# Reading side-chain changes in a nanobody against universal stress protein F

The target is universal stress protein F from Enterobacterales: MSKKILVPVDISEPELAQQVIPHVEGYAKQDDATIHFLAVIPDYTYFSAYGLGYTSIAPDAGEREAAAMGSLSEIIMKFSLPEDRVEKHVLSGTPKDHILQLAEDIDADVIILASHRPSMSTYLLGSNAAAVVRHAKCSVLVVR

The starting binder is a nanobody: EVQLVESGGGLVQAGGSLRLSCVASGITDYIPLMAWYRQPPGNERDWVATILLVIPFYADSVKGRFTVSRDNAKNTLYLQMNSLEPEDTATYYCWDGDNDIWGQGTLVTVSS

This is the structural model for those sequences.
């Protein structure tokens, strides 16, 4: 039975992903695990109601998703993983909700998170990590 | 509620540089999607640049000349404008794409 590992990645802080590399690589080597990388980007409604010729929000949703996938792929390249053991996900919305939902959808064995420093304006992502630890139905490894 | 205040506009000669700032104020957490738009005199408001998290996007007309960036600790969005041309003359507006909030604008005039 191959393990399934969920690795949420904050593409706004790409250096944090380096903290989890040894743990993720260990699972891939020892357990023949499939590694699911997830980046969550903001979702918003197109705002045409303001009556200006800029109702097209450039870039569009497809461009935003493609760019986020590119950023995620660059981060994944830091890991030494077999290509057939990597799944990439870009989802739009709230990080904690998508992390928890994807963990259930793939029947994840473990979620591996890099820690966020609470003294920075990125504390909201830290509160997402706290919510994941509290509500996940699988093991959560928080790497500091 | 987030309020946006742009600054840094002014008169500059063609080939010159300006750096615009947009400070988000109020009870403000991280703003994941921000952008610059500009409205040339007598024209529609046009997209200039967007920053999604840390990923920048640019209109073709400004690529290579303008750089968008942010300082999350200061809740400030920047637009570094280099190699300015007279067609860059416009009122520049900062936009919070998460809350759909606009600043009041800062005027940039590029003389030949």
């Amino acid at each position: 039975m191959s393990k399934k590992i969920l690795v949420p990645v904050d593409i706004s802080e790409p250096e944090l992903a380096q903290q989890v590399i040894p743990h993720v690589e260990g699972y891939a080597k020892q357990d023949d695990a499939t590694i699911h990388f997830l980046a969550v980007i903001p979702d918003y409604t197109y705002f045409s109601a303001y009556g200006l010729g800029y109702t097209s929000i450039a870039p569009d949703a497809g461009e935003r998703e493609a760019a986020a996938m590119g950023s995620l792929s660059e981060i994944i390249m830091k890991f030494s993983l077999p290509e057939d053991r990597v799944e990439k996900h870009v989802l739009s919305g709230t990080p904690k909700d998508h992390i928890l939902q994807l963990a259930e959808d793939i029947d994840a064995d473990v979620i591996i998170l890099a820690s966020h420093r609470p003294s920075m304006s990125t504390y909201l992502l830290g509160s997402n990590a706290a919510a994941v630890v509290r509500h996940a139905k699988c093991s959560v490894l928080v790497v500091r | 509620e987030v309020q946006l205040v742009e600054s840094g506009g002014g008169l500059v000669q063609a080939g010159g540089s300006l750096r615009l700032s947009c400070v988000a104020s109020g009870i403000t957490d991280y703003i994941p999607l921000m952008a610059w738009y500009r409205q040339p005199p007598g024209n529609e408001r046009d997209w200039v640049a967007t920053i999604l998290l840390v990923i920048p996007f640019y209109a073709d007309s400004v690529k290579g000349r303008f750089t968008v960036s942010r300082d999350n600790a200061k809740n400030t969005l920047y637009l570094q404008m280099n190699s300015l041309e007279p067609e860059d003359t416009a009122t520049y507006y900062c936009w919070d794409g998460d809350n759909d909030i606009w600043g009041q604008g800062t005027l940039v005039t590029v003389s030949s």

The nanobody initially rests its CDR2 loop against target Ile11, Ser12, Pro42, Pro59 and the helix carrying Arg64, Ala67 and Ala68. CDR1, CDR3 and the framework add further contacts, several with aromatic residues.

Every complex here is a computed model, and every binding outcome is a prediction, not a measurement. Each design modifies the running best, and changes always refer to the binder. Numbering is sequential along each chain, with no antibody scheme.

## Ile55 to Leu and Pro56 to Gln

Where does this CDR2 pair belong: stronger binder, weaker binder, or no change?

Result: A stronger binder, by prediction.

Leu55 keeps isoleucine's contacts with target Ala67 and Ala68 and adds Ile11. Moving the side chain's branch outward may suit this nonpolar patch. Position 56 has no steady contact before or after, though replacing proline could relax the loop, so neither change gets sole credit. Both carry forward.

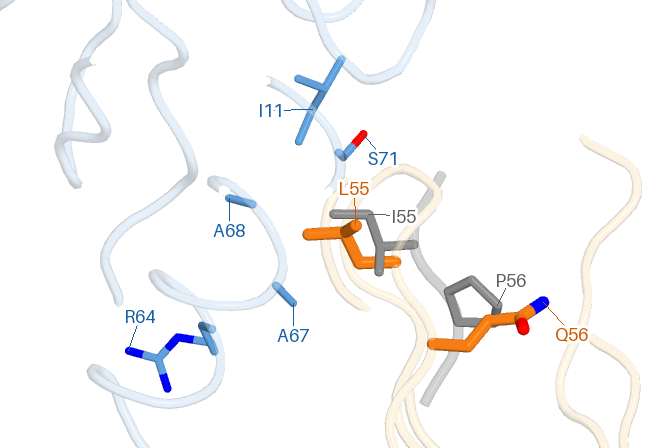
Ile55 to Leu and Pro56 to Gln near target Ile11, Ala67 and Ala68, with old side chains gray, new ones orange and target residues blue. These views use one predicted model apiece and draw its polar contacts as dashes; the text goes by what most predictions agree on, which may be fewer bonds.

## Pro32 to Arg and Leu52 to Tyr

Are these changes expected to enhance or reduce affinity?

Result: They are expected to reduce it sharply.

In CDR1, Arg32 keeps proline's contact with target Pro42 but loses Tyr123. In CDR2, Tyr52 retains Pro42 and Arg64, adds Ile41 and Tyr44, and hydrogen-bonds to Pro42's backbone. Yet the binder shifts, and its Tyr30 and Leu53 also lose target Tyr123. The bulkier pair may gain local contacts at the expense of overall fit.

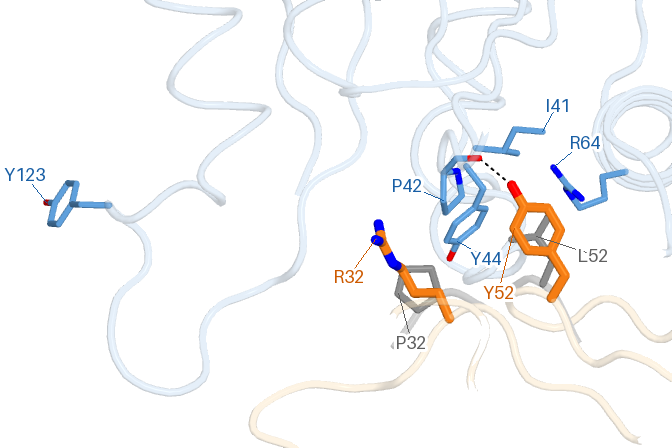
Leu52 to Tyr and Pro32 to Arg beside target Ile41, Pro42, Tyr44, Arg64 and Tyr123.

## Pro32 to Ala

Is this variant worse at binding than the running best?

Result: No, it is predicted to be about equivalent.

Ala32 holds target Pro42 but gives up Tyr123, while binder Asp98 gains a hydrogen bond to target Tyr44. Proline's ring appears dispensable here, but the running best stays unchanged.

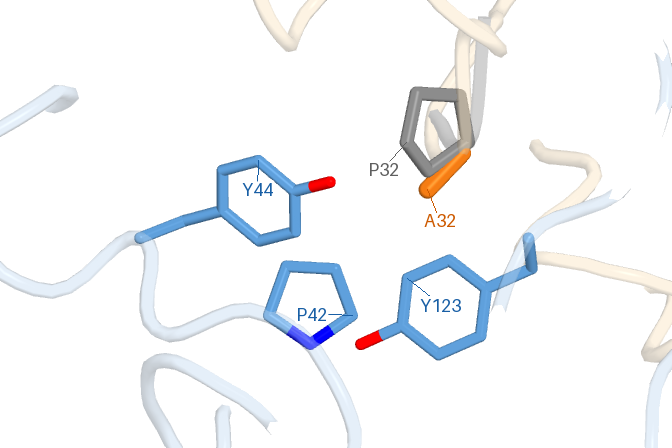
Pro32 to Ala beside target Pro42, Tyr44 and Tyr123.

## Thr50 to Leu and Gly97 to Ile

Suppose both enter the binder. What happens to binding?

Result: It is predicted to weaken.

Thr50 in CDR2 hydrogen-bonds to the backbone of target Ala58. Leucine preserves the neighboring Pro59 contact but has no hydroxyl, and the bond disappears. In CDR3, Ile97 reaches target Tyr44 where glycine had no steady partner. The lost bond is a plausible cost, although either change could be responsible.

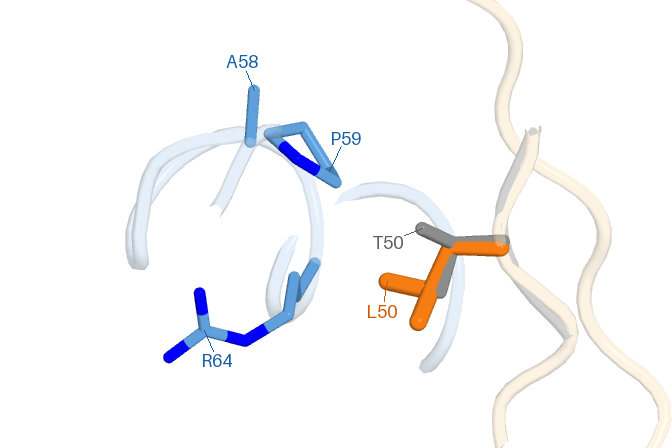
Thr50 to Leu beside target Ala58, Pro59 and Arg64.

## Leu53 to Tyr and Gly97 to Trp

Which bin fits this pair: stronger, weaker, or unchanged?

Result: Much weaker, as modeled.

Leu53 in CDR2 sits among target Ile11, Ser12, Pro42 and Tyr123, while Gly97 has no steady contact. With both enlarged, the binder finds no reliable placement. Crowding is plausible, but there are no dependable contacts to confirm it.

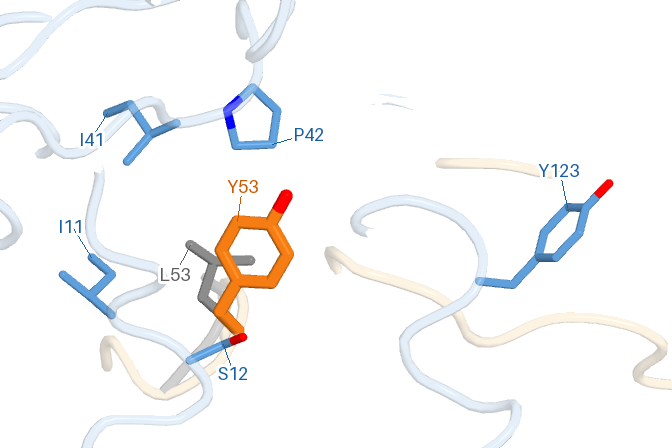
Leu53 to Tyr amid target Ile11, Ser12, Pro42 and Tyr123.

## Pro32 to Ala, Leu33 to Trp and Asp100 to Asn

Should we expect this trio to raise or lower affinity?

Result: It is expected to raise it.

Leu33 in CDR1 touches only target Tyr44, whereas tryptophan's broad rings also reach Pro42, Phe47 and Arg64. Uncharged Asn100 in CDR3 meets target Tyr46, where aspartate had no steady contact. Ala32 retains target Pro42 and Tyr123. Since alanine alone made little difference, the gain probably involves Trp33, Asn100 or both. All three carry forward.

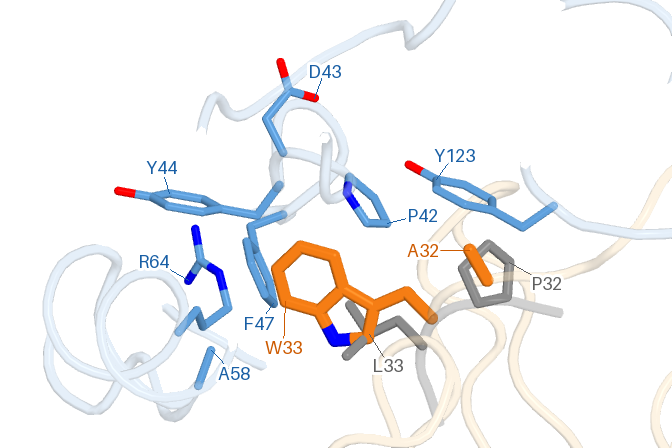
Leu33 to Trp and Pro32 to Ala near target Pro42, Tyr44, Phe47, Arg64 and Tyr123.

## Phe57 to Ile

Does this variant bind less well than the running best?

Result: Yes, it is predicted to be far worse.

The ring of Phe57 in CDR2 spans target Pro59, Arg64 and Ala67, but isoleucine keeps only Pro59. The binder moves, its Trp33 loses target Arg64, and its Trp47 and Thr50 lose Pro59. This lone change suggests that hydrophobicity is insufficient: the ring's reach and flat shape probably steady the surrounding interface.

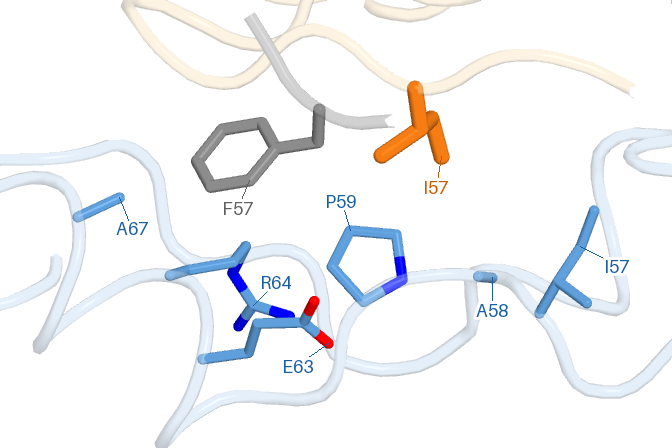
Phe57 to Ile beside target Pro59, Glu63, Arg64 and Ala67.

## Phe57 to Trp and Trp95 to Asp

If these changes go in together, how does binding respond?

Result: It is predicted to weaken greatly.

Trp57 preserves phenylalanine's contacts with target Pro59, Arg64 and Ala67. In CDR3, Trp95 rests against target Phe47, but Asp95 loses that partner and only grazes target Tyr54. Trading an aromatic surface for a small charge is the likelier cause, though a poor fit of Trp57 remains possible.

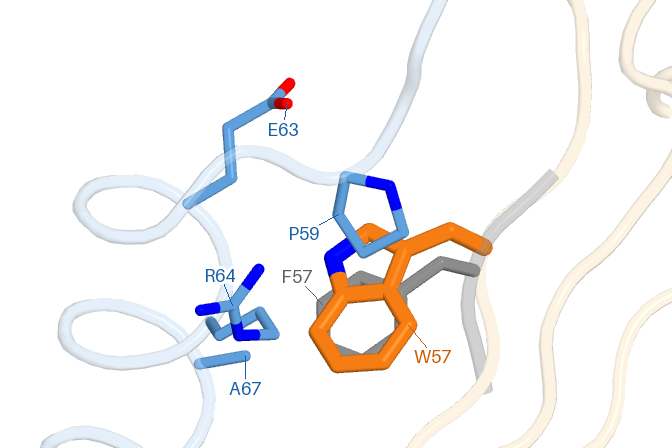
Phe57 to Trp beside target Pro59, Glu63, Arg64 and Ala67.

## Tyr30 to Arg, Trp33 to Leu and Val54 to Pro

How would you classify this design: stronger, weaker, or the same?

Result: A far weaker binder in the prediction.

In CDR1, Arg30 gives up tyrosine's contact with target Tyr123 and merely brushes Ser12. Leu33 keeps target Tyr44 and adds Ile57, but loses Pro42, Phe47 and Arg64. In CDR2, Pro54 adds target Ile11 to valine's Ser12 contact. The binder shifts, perhaps because two aromatic supports are gone, though proline may also constrain the loop.

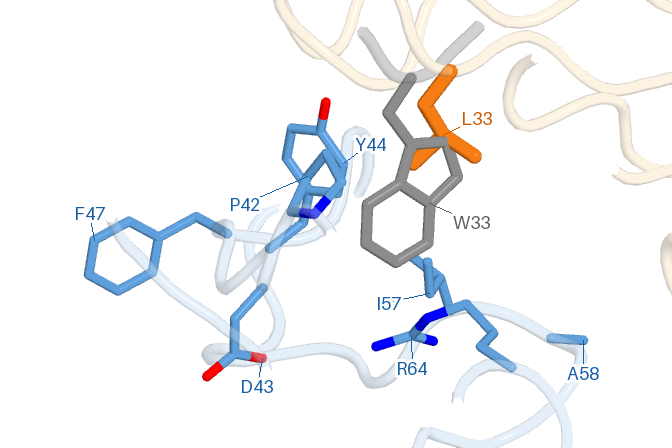
Trp33 to Leu amid target Pro42, Tyr44, Phe47, Ile57 and Arg64.

## Leu52 to Asp and Phe57 to Met

Is this pair likely to be affinity-enhancing or affinity-reducing?

Result: It is expected to be strongly reducing.

Leu52 lies against target Ile41, Pro42 and Arg64. Aspartate might seem a partner for that arginine, but it brings charge to otherwise nonpolar neighbors, while Met57 removes the ring against the target helix. No convincing binding arrangement emerges, so these explanations remain inferences.

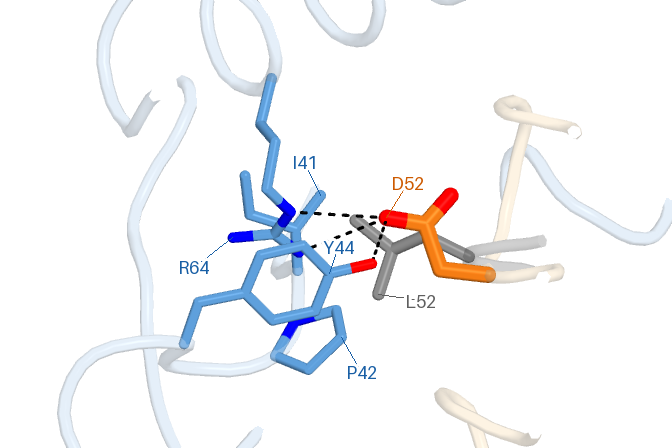
Leu52 to Asp beside target Ile41, Pro42, Tyr44 and Arg64.

## Tyr30 to Arg, Leu52 to Phe and Phe57 to Trp

Is this design a poorer binder than the running best?

Result: Yes, much poorer by prediction.

The model cannot place it with confidence. Arg30 removes the ring that meets target Tyr123, while Phe52 and Trp57 enlarge two side chains that both touch target Arg64. They may compete for room, but the changes cannot be judged separately.

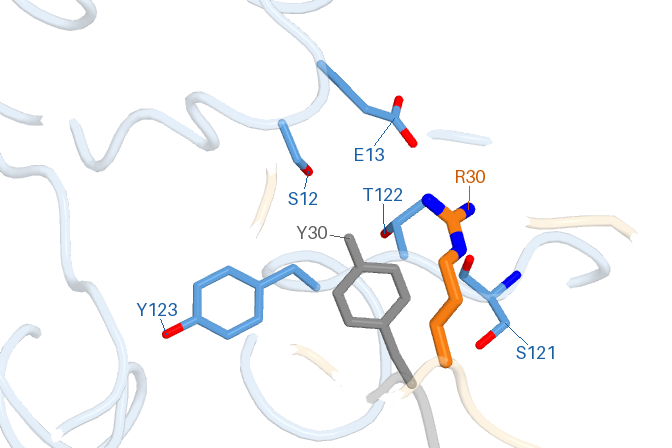
Tyr30 to Arg, laid onto the earlier design's pose, near target Ser12, Ser121, Thr122 and Tyr123.

## Gly97 to Ala

Suppose this CDR3 position gains a methyl group. What happens to binding?

Result: It is predicted to improve.

Gly97 only grazes target Tyr46. Ala97 hydrogen-bonds to that residue through its backbone and nestles against target Phe47. Binder Trp95 also gains target Tyr46, while Trp33 exchanges target Tyr44 for Ile57. Alanine may steady the loop and fill a small gap without the bulk of isoleucine or tryptophan. It carries forward.

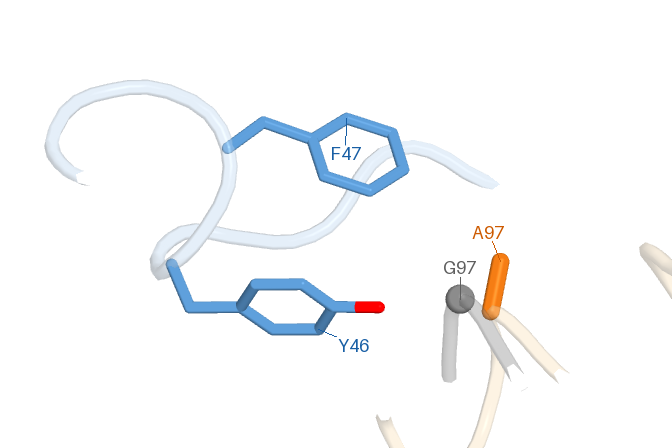
Gly97 to Ala beside target Tyr46 and Phe47.

## Tyr30 to Met and Trp33 to Gln

Do these CDR1 changes make a stronger binder, a weaker one, or no difference?

Result: A much weaker one, as computed.

Tyr30 now covers target Ser121, Thr122 and Tyr123, but methionine has no steady partner. Gln33 hydrogen-bonds to target Arg64 while surrendering tryptophan's packing against Pro42, Phe47 and Ile57. Binder Thr50 also loses its bond to target Ala58. The new polar link apparently cannot repay these losses.

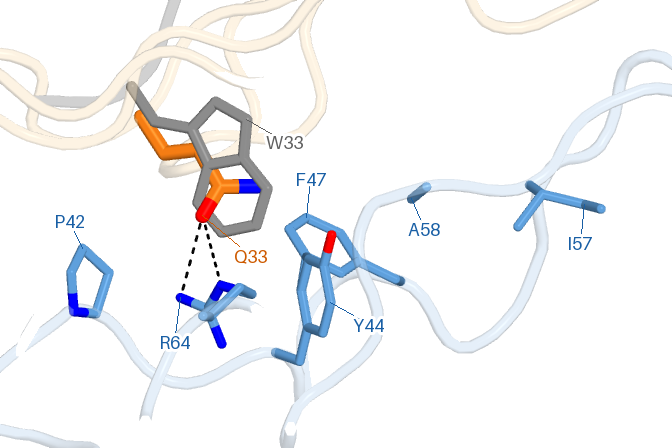
Trp33 to Gln amid target Pro42, Phe47, Ile57 and Arg64.

## Tyr30 to Met, Thr50 to Asp and Leu52 to Arg

Is affinity expected to rise or fall with these changes?

Result: It is expected to fall steeply.

No trustworthy pose is found. Met30 again removes a ring, Asp50 replaces the hydroxyl bonded to target Ala58, and Arg52 would bring positive charge near target Arg64. Each is a plausible liability, but none is isolated.

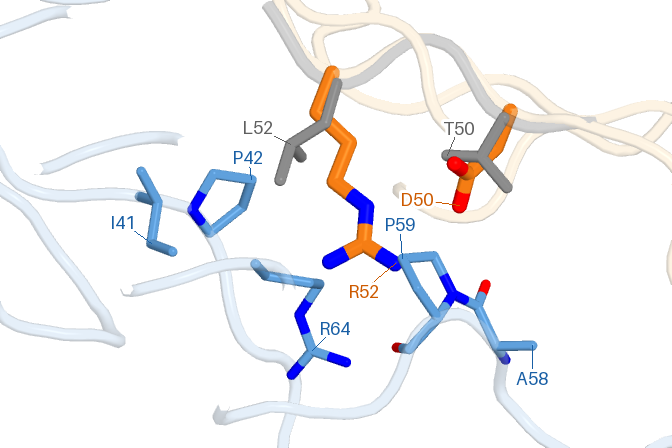
Leu52 to Arg and Thr50 to Asp, laid onto the earlier design's pose, near target Ile41, Pro42, Ala58, Pro59 and Arg64.

## Ala32 to Thr, Leu53 to Ile and Ala97 to Val

Does this variant fall behind the running best in binding?

Result: Yes, it is predicted to be worse.

Thr32 keeps target Tyr123 but loses Pro42. Ile53 adds target Ile41 and Pro42 to leucine's contacts. Val97 meets target Tyr44, losing alanine's Tyr46 bond and Phe47 contact, and binder Trp33 and Trp95 lose that phenylalanine too. Branching at 97 may disturb this aromatic cluster, though the other changes could contribute.

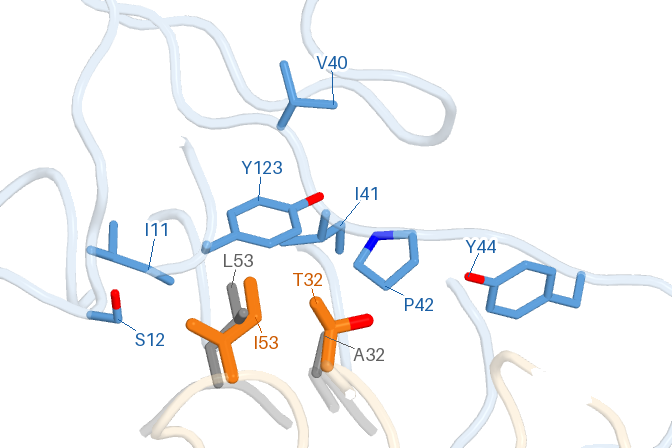
Leu53 to Ile and Ala32 to Thr near target Ile11, Ser12, Ile41, Pro42 and Tyr123.

## What this target wants

The best design overall carries Ala32, Trp33, Leu55, Gln56, Ala97 and Asn100, and is predicted to bind far better than the start: EVQLVESGGGLVQAGGSLRLSCVASGITDYIAWMAWYRQPPGNERDWVATILLVLQFYADSVKGRFTVSRDNAKNTLYLQMNSLEPEDTATYYCWDADNNIWGQGTLVTVSS

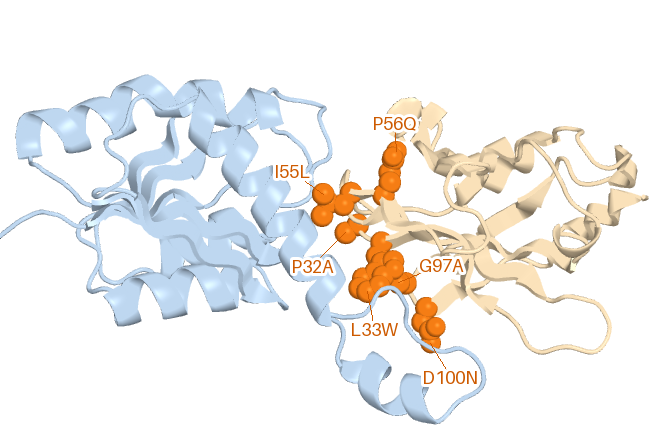
The whole final complex, with the target pale blue, the binder pale orange and side chains that differ from the start as orange spheres.

The predictions favor aromatic binder residues at the main contact points: Phe57 against target Pro59 and the Arg64 helix, Trp33 across Pro42, Phe47, Ile57 and Arg64, Trp95 against Tyr46 and Phe47, and Tyr30 beside Tyr123. Between them, binder leucines at 52, 53 and 55 cover the largely nonpolar surface around target Ile11, Ile41, Pro42 and Ala67.

Compact binder residues complete the modeled fit: alanine or proline at 32, Thr50 bonding to target Ala58's backbone, and Ala97 bonding to target Tyr46, which Asn100 also touches.

The predictions discourage removing those aromatic rings, adding charge or bulk at 52, and going larger than alanine at 97. Only Phe57 and Ala97 are shown to help by single changes, so the other preferences are more tentative.